User: The target is a GNAT family N-acetyltransferase from Eubacteriales.

Target sequence: MSALQCRFVERTDEGLTLLSQALDDFYFDRFGDAYLDYRTHNSLNELAGAAMLYDAETPCGCCGWKPLDETTAELKRVYVRPAYRKQGAARQLVEAIETQVRQLGYTRTVLETARETPEAVAFYERIGYRTLPEGFGPYVGDSNCVCLEKTLCAAE

Starting minibinder sequence: MKLTEKQKELWVEMLSKSGMPMLGGKYYYKDDKLYFKSDDDVEYAIDGDPEELFNSFIERKRKR

Here is the predicted structure of the unmutated complex.
Amino acid sequence: MSALQCRFVERTDEGLTLLSQALDDFYFDRFGDAYLDYRTHNSLNELAGAAMLYDAETPCGCCGWKPLDETTAELKRVYVRPAYRKQGAARQLVEAIETQVRQLGYTRTVLETARETPEAVAFYERIGYRTLPEGFGPYVGDSNCVCLEKTLCAAE
Amino acid sequence: MKLTEKQKELWVEMLSKSGMPMLGGKYYYKDDKLYFKSDDDVEYAIDGDPEELFNSFIERKRKR
């Protein structure tokens, strides 16, 4: 079996749009109208780019990013379709973006996730993230959010 | 406050049915601690107060 293909794409990619809609549907199904408070912070319009995983022409997962400031990149729209979650796709996507933004000169990545998905927090902690208690951007002071950060060091 | 054994069972069942945006797997208790084992066979210890997480999840479902 061939490995999934990783591609870097623009914010307008059709596969990214499809997966981002699936992610919105997932959050809306779980949290209802409470998710509407966050949807404007998750727009594709602000992305600088994204990593995608494809199985041939089928989009399987994504991780987008946007600049938060001159040295910090924010991860957005991390999603993997259920059928493709047995292959470490989430880690692959996040690490691909970390490598890309480090090459662009960023020294730190940040992200926000929901307090109700604690396995997401544990996942990020295992790959080197740590909780950022003060939060960042629109998530400062939001008790429904867990913010995390990772320092991007010199190469492997 | 600790969860009762019944609450732990309900919580694990609810978490396991809800699905995750990027990570599939299964929640379970071991030695009174909550764990998640991903479909790619990585085991994660879930930190935090289980009662607070459980109550927050239930509260959001009641609102919608």

Structures and binding changes alike are computed predictions, not laboratory measurements.

The first step is Y27H, in the binder's first strand. What happens?

Advisor: The substitution is expected to help, and it enters the parent sequence. The tyrosine lies against target P118 and E119, hydrogen bonding to the side chain and backbone of E119. Histidine holds only E119, keeping the side-chain bond. Meanwhile, binder L15 reaches target P118 and binder P21 meets the target's own Y27, though a few contacts elsewhere drop away. The smaller ring may let its neighbors settle closer.

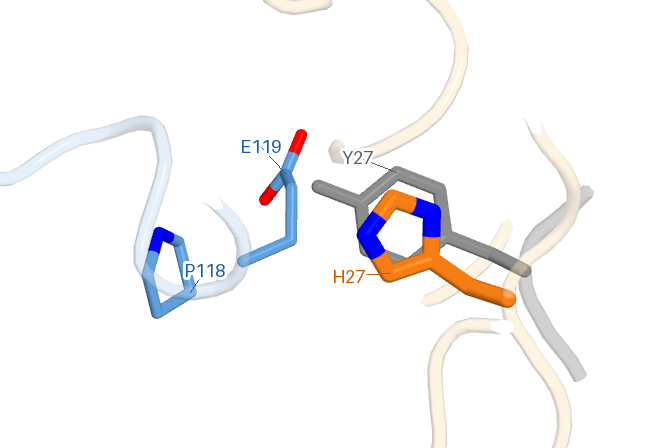
Y27H beside target P118 and E119, with the old side chain gray, the new one orange and target residues blue. Throughout, dashed lines are the polar contacts of just the one model drawn; the text follows the consensus of the predictions, so the two can differ.

User: What about M20Q and M22F, in the loop after the first helix?

Advisor: The modelled interaction gets stronger, so both carry forward. Binder M22 sits in a largely hydrophobic pocket formed by target V78, Y79, V80, A90, F123 and Y124. Phenylalanine touches all of these plus A120. Binder Q20 keeps methionine's contacts with target E119 and A120, reaches T117 and hydrogen bonds to E119. A fuller pocket or the new polar bond could be responsible, but this step cannot separate them.

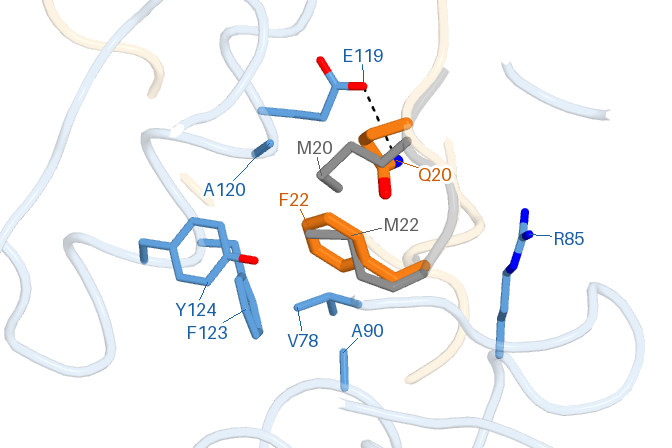
M22F and M20Q among target V78, R85, A90, E119, A120, F123 and Y124.

User: How does F36W, in the second strand, fare?

Advisor: It is expected to hurt badly, and the parent sequence keeps F36. Either ring rests against target E119. With tryptophan, binder R60 gains contact with target E116, but binder D40 loses target Q87 and its hydrogen bond to G88, and binder E43 loses its backbone bond to target R126. The bulkier ring perhaps nudges that stretch of the binder out of place.

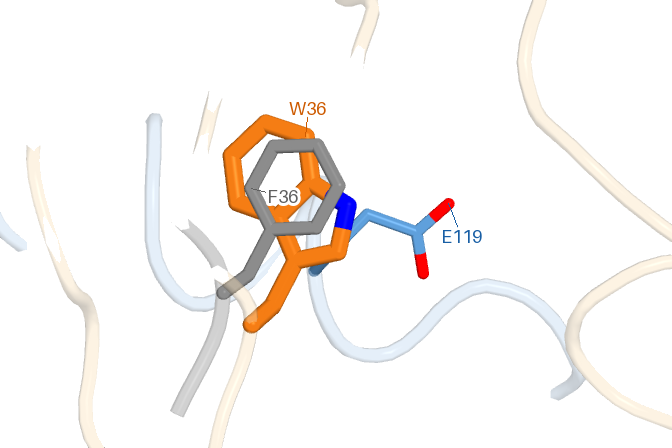
F36W next to target E119.

User: And L15K and S18D in the first helix, with R60T in the second?

Advisor: The modelled interaction gets weaker, and none is kept. Binder K15 trades leucine's nonpolar contact with target P118 for a salt bridge to E119 and a hydrogen bond to the E116 backbone. Binder D18 gives up serine's bond to that backbone and bonds through its own backbone to target R30. Binder position 60 moves from target R115 to F31 and E116. The new polar links may not repay the cost of shedding water, though no single substitution can be blamed.

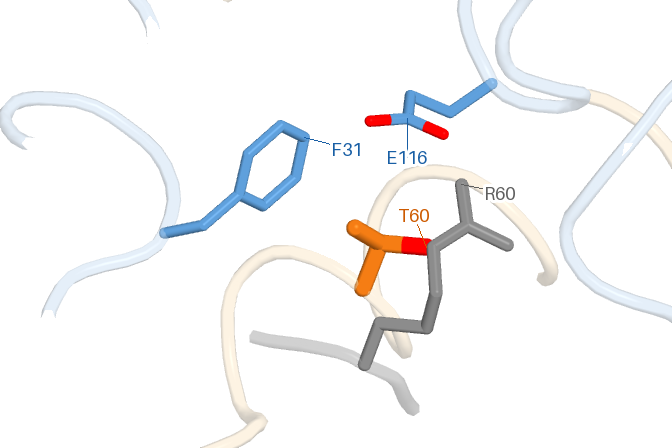
R60T near target F31 and E116, with the old binder laid onto the new pose.

User: What comes of F22L in the loop and I46G in the third strand?

Advisor: Together they are expected to hurt greatly, so the parent sequence stands. In it, binder F22 fills the hydrophobic pocket and binder I46 covers target P118 and E119. The variant cannot be placed reliably on the target, leaving its contacts unknown. Shrinking both side chains plausibly removes too much nonpolar surface, and glycine may also loosen the strand.

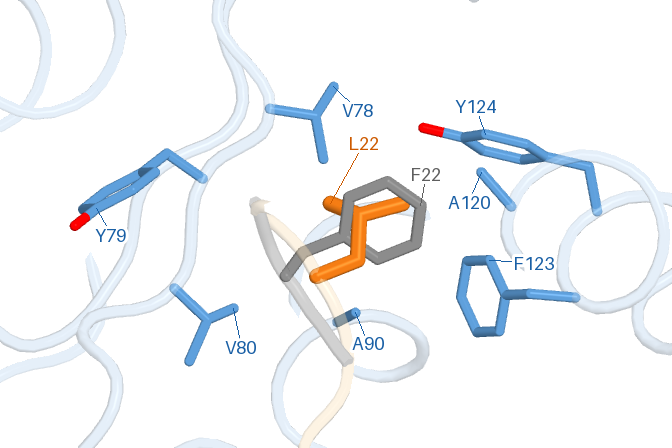
F22L with target V78, Y79, V80, A90, A120, F123 and Y124.

User: What do the helix substitutions K6E, P50N and F57I do?

Advisor: They are expected to help, and all three join the parent sequence. Binder position 6 has no lasting contact with the target before or after. Binder N50 grazes target P118, where proline has no steady partner, and binder I57 leans on target E116 just as phenylalanine does. Elsewhere, binder L53 gains target R115, and binder D47 no longer sits near the similarly charged target E125, although binder R64 loses a salt bridge to target E116. Reduced repulsion might contribute, but the credit cannot be assigned.

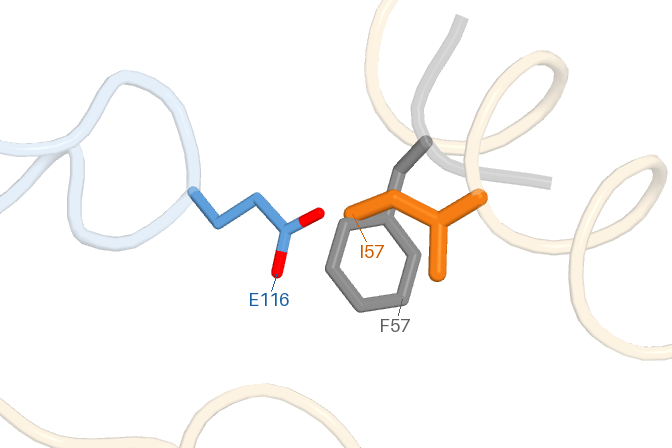
F57I beside target E116.

User: What is the effect of P21S in the binder's loop?

Advisor: The modelled interaction gets weaker, so proline stays. Its ring nestles against target L23, F26 and Y79, while its backbone hydrogen bonds to target V80 and R85. Serine preserves those bonds and adds one to the target V78 backbone, but loses L23 and Y79. The extra bond apparently cannot replace proline's nonpolar surface or its stiffening of the loop.

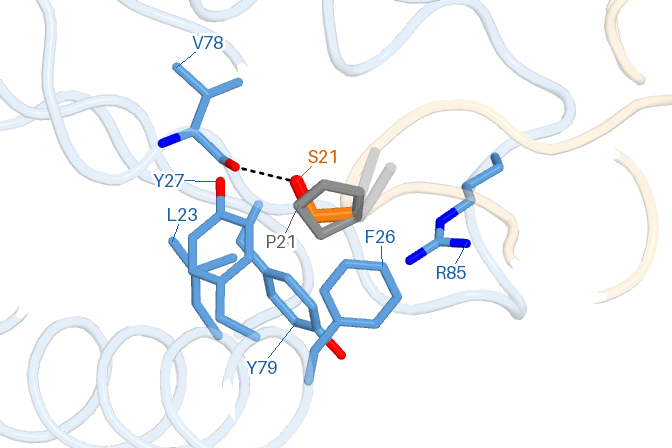
P21S among target L23, F26, Y27, V78, Y79 and R85.

User: How about A45G with I46R, neighbors in the third strand?

Advisor: This pair is expected to hurt severely and is dropped. In the parent sequence, binder A45 only brushes target A122, while binder I46 lies over target P118 and E119. No dependable bound arrangement emerges for the variant. A more flexible strand, a charge replacing a hydrophobic side chain, or both could be the cause.

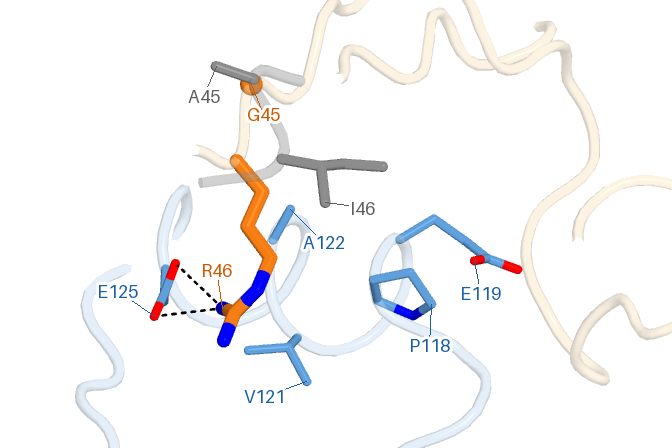
I46R and A45G with target P118, E119, V121, A122 and E125.

User: What happens with W11F in the first helix and V42Q in the third strand?

Advisor: The modelled interaction gets stronger, making this the parent sequence. Neither aromatic residue at binder position 11 touches the target consistently, and binder Q42 merely skims target R126, which valine rests against. The added contact lies elsewhere, a salt bridge from binder E52 to target R115. That suggests an indirect adjustment, since the contacts of the substituted residues do not explain the gain.

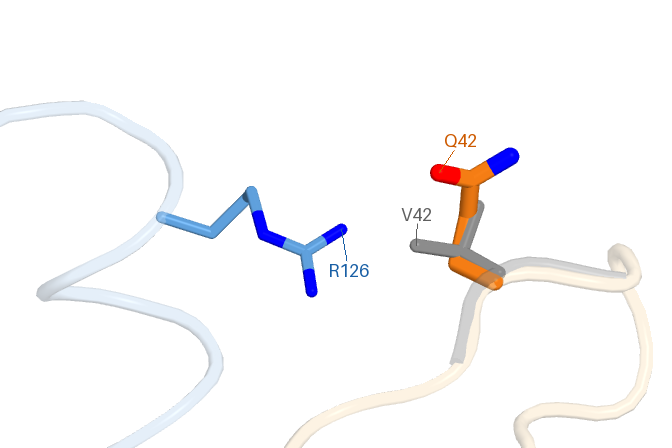
V42Q beside target R126.

User: And the binder's L23F in the loop, with E43L in the third strand?

Advisor: The modelled interaction gets much weaker, and neither carries forward. Binder L23 sits against target F123, whereas phenylalanine makes only glancing contact with target R85, E119 and R126. Binder position 43 loses its backbone hydrogen bond to target R126. The whole binder shifts, also breaking the bonds from its S18 and D40 to target R30 and G88. The larger ring may not fit in leucine's place, but either substitution could drive the shift.

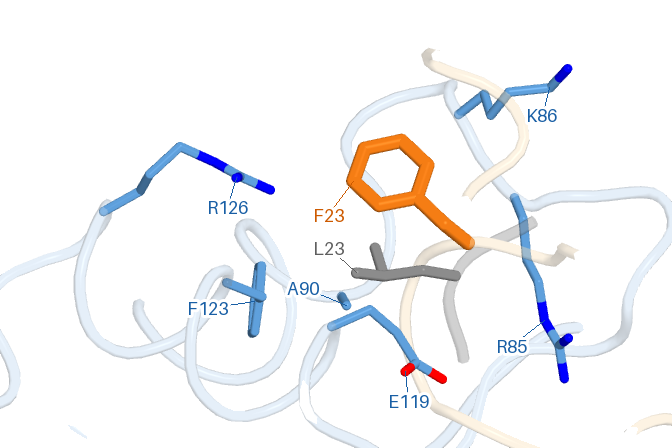
L23F among target R85, K86, A90, E119, F123 and R126.

User: What does P21D do in the loop?

Advisor: It is expected to hurt, so P21 remains. Aspartate keeps the backbone bonds and the contact with target F26, and it hydrogen bonds to target Y27. Like serine, however, it loses target L23 and Y79. Binder Q20 also slips from target T117 and A120, and binder D40 loses its bond to target G88. Both polar replacements gain a hydrogen bond yet do worse, suggesting that this site prefers proline's rigid, nonpolar ring.

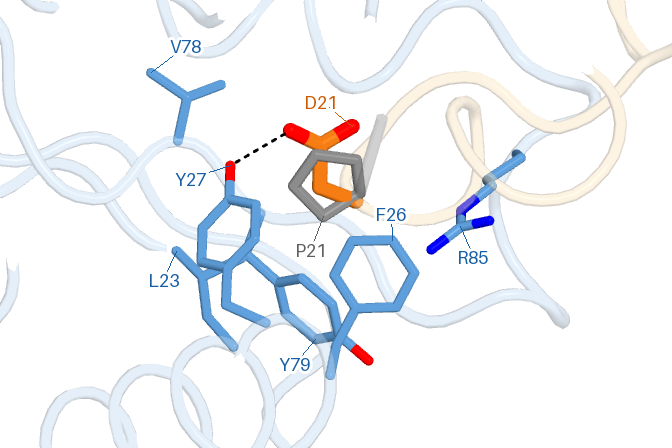
P21D among target L23, F26, Y27, V78, Y79 and R85.

User: How does a step combining F22I and I46A turn out?

Advisor: The modelled interaction gets far weaker, leaving the parent sequence as it is. Binder I22 still touches target V78, A90, F123 and Y124, but falls short of Y79, V80 and A120. Binder A46 retains target P118 and loses E119, and the salt bridge from binder E52 to target R115 disappears. Both sites look underfilled, although their shares of the loss are unknown.

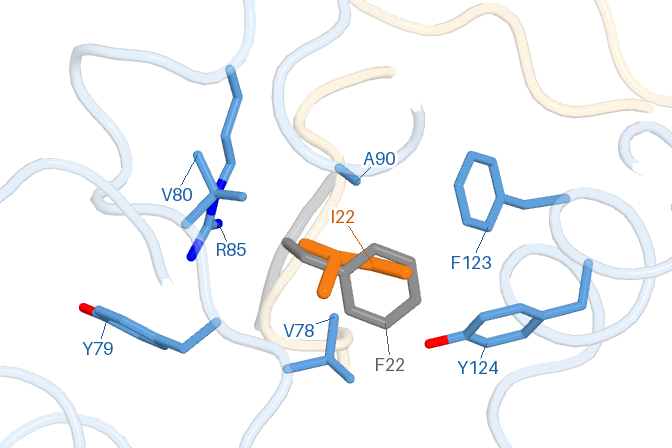
F22I with target V78, Y79, V80, R85, A90, F123 and Y124.

User: What about L15F alone, in the first helix?

Advisor: It is expected to hurt a great deal and is not kept. Leucine touches target P118, while phenylalanine touches both P118 and E116. Binder E52, however, loses its salt bridge to target R115. The larger ring may disturb the fit along this target segment, but the contacts do not fully explain so large a drop.

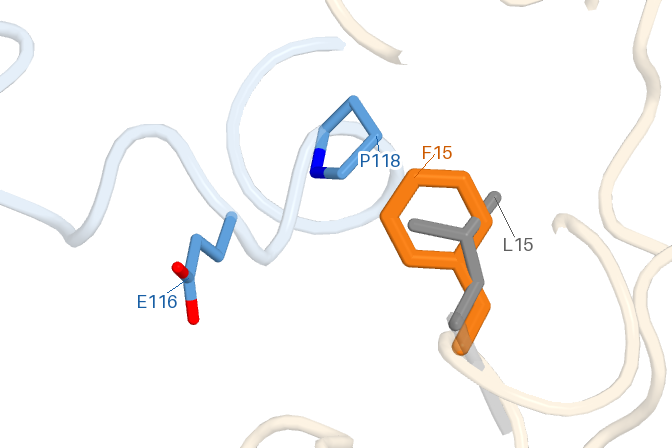
L15F beside target E116 and P118.

User: What follows from G24D in the loop and L53W in the second helix?

Advisor: The modelled interaction gets much weaker, and both are discarded. Binder G24 hardly reaches target R85, whereas aspartate forms a salt bridge with it. Binder W53 keeps leucine's contacts with target R115 and E116 but loses P118, and the bridge from binder E52 to target R115 breaks. Tryptophan may be too bulky here, or the loop may need a backbone shape that glycine adopts most easily.

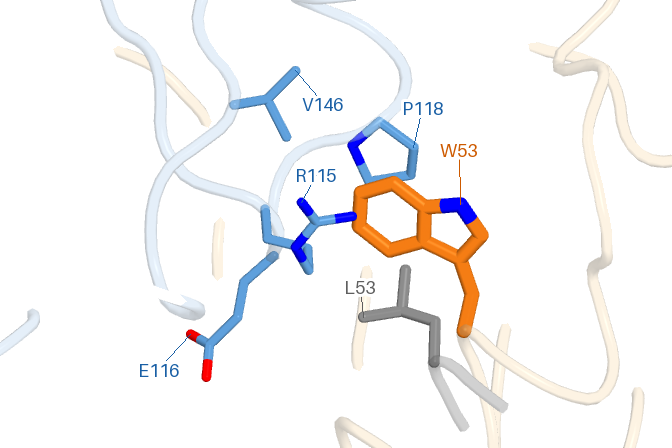
L53W with target R115, E116, P118 and V146.

User: And I46R by itself?

Advisor: Even alone, it is expected to hurt badly, so isoleucine stays. Arginine keeps the contact with target P118 but loses E119, forming no salt bridge despite the opposite charge. Binder S18 also loses its backbone bond to target R30. The earlier A45G is therefore not needed for a large loss. A branched hydrophobic residue seems to suit this strand position, which also fits the steps containing glycine and alanine there.

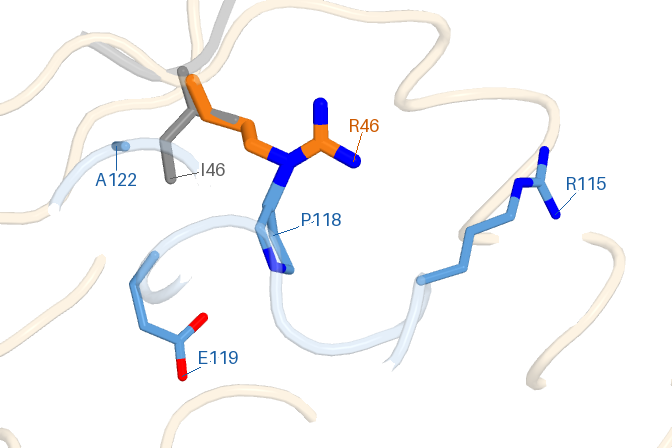
I46R near target R115, P118, E119 and A122.

User: How does Y44L, in the third strand, compare?

Advisor: With leucine the modelled interaction gets weaker, and the parent sequence keeps tyrosine. Both side chains contact target A122, F123 and R126, so no lost partner explains the result. Tyrosine's broad ring may cover this helix face more fully, and aromatic rings often pair well with arginine.

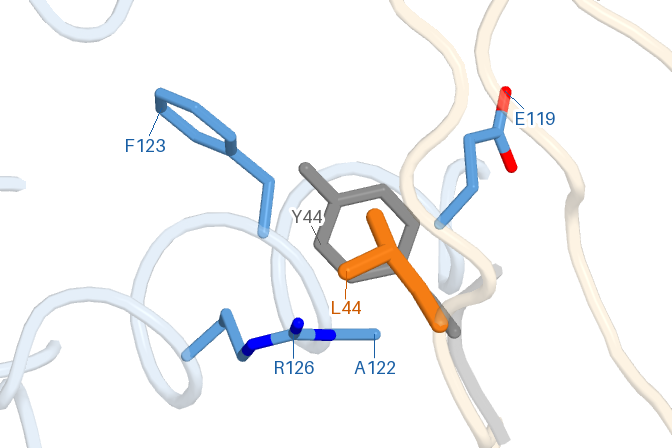
Y44L with target E119, A122, F123 and R126.

User: What happens when G24A comes with L53F?

Advisor: The pair is expected to hurt greatly and is set aside. Binder A24 meets target R85 more fully than glycine does, and binder F53 keeps leucine's partners, target R115, E116 and P118. Yet binder F22 loses target Y79, and binder D40 loses its hydrogen bond to target G88. Added bulk may displace other parts of the interface. Positions 24 and 53 again change together, so either could be the sensitive one.

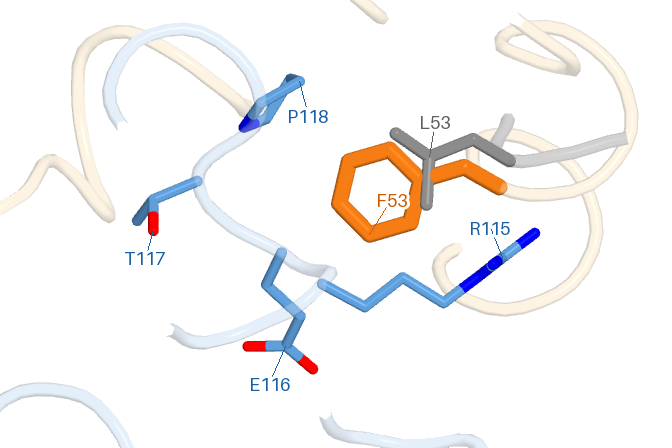
L53F beside target R115, E116, T117 and P118.

User: What about L15K together with F22M?

Advisor: The modelled interaction gets far weaker, so neither is adopted. Binder K15 again exchanges target P118 for a salt bridge to E119 and a hydrogen bond to the E116 backbone. Binder M22 occupies the pocket but lacks phenylalanine's contacts with target Y79 and V80. The result is consistent with a preference for leucine at 15 and phenylalanine at 22, without isolating either.

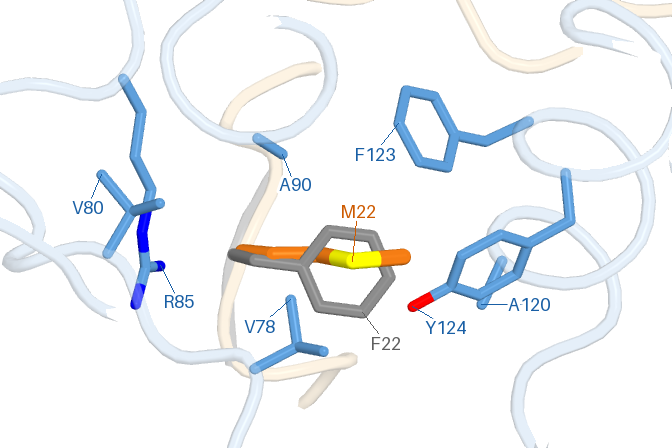
F22M among target V78, V80, R85, A90, A120, F123 and Y124.

User: And K17A, in the first helix?

Advisor: The modelled interaction stays about the same, and the parent sequence keeps K17. Lysine and alanine each make only faint contact with target R30, so this side chain probably contributes little.

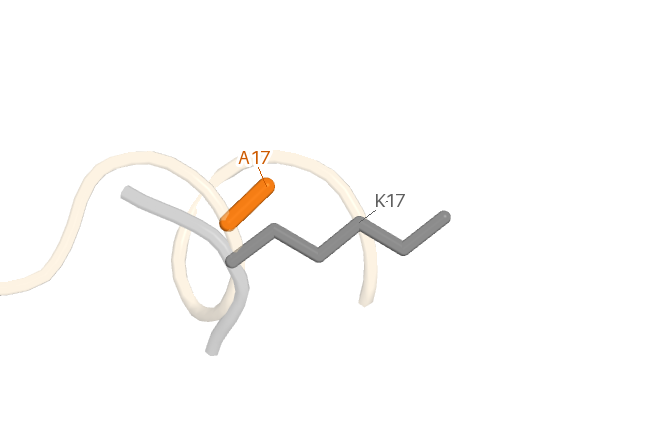
K17A, with no target residue close enough to be drawn.

User: Which design is best overall?

Advisor: It is the current parent sequence, carrying K6E, W11F, M20Q, M22F, Y27H, V42Q, P50N and F57I. Its modelled interaction is much stronger than that of the starting design, and its interface is predicted with confidence.

Final sequence: MKLTEEQKELFVEMLSKSGQPFLGGKHYYKDDKLYFKSDDDQEYAIDGDNEELFNSIIERKRKR

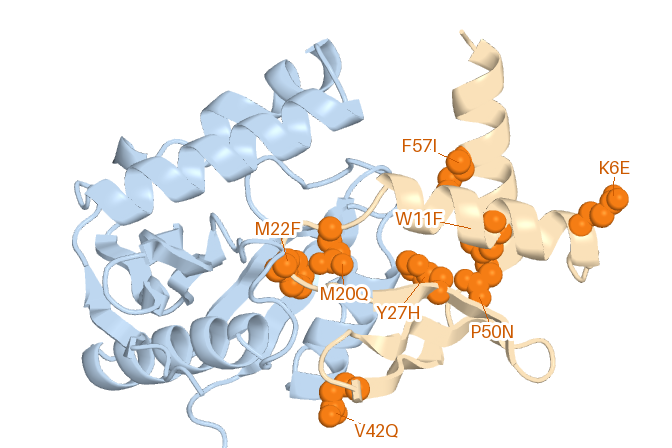
The final complex, with the target pale blue, the binder pale orange and side chains that differ from the start as orange spheres.

User: What does this target want from a binder?

Advisor: The predictions favor a loop that fills the hydrophobic pocket around target V78, Y79, V80, A90, A120, F123 and Y124. Binder F22 reaches all of these, and every step replacing it with a nonaromatic residue does much worse, though always alongside another substitution. Next to it, binder P21 combines nonpolar contact with backbone hydrogen bonds to target V80 and R85, and is preferred over serine or aspartate. Binder Q20 and L23 flank this pair, against target E119 and F123 respectively.

Along target R115 to E119, the favored design uses medium-sized hydrophobic residues at binder L15, I46, L53 and I57, with binder H27 hydrogen bonding to target E119 and binder F36 resting against it. Single substitutions support L15, H27, F36 and I46 most directly, as well as the aromatic Y44 against target A122, F123 and R126. Polar links complete the interface: salt bridges from binder E52 and R60 to target R115 and E116, and hydrogen bonds from binder S18, D40 and E43 to target R30, G88 and R126.

The predictions argue against larger rings at binder positions 15 and 36, arginine at 46, leucine at 44, shrinking 22 and 46 together, enlarging 24 and 53 together, and pairing L23F with E43L. They favor preserving a close nonpolar fit over trading it for an extra hydrogen bond or salt bridge.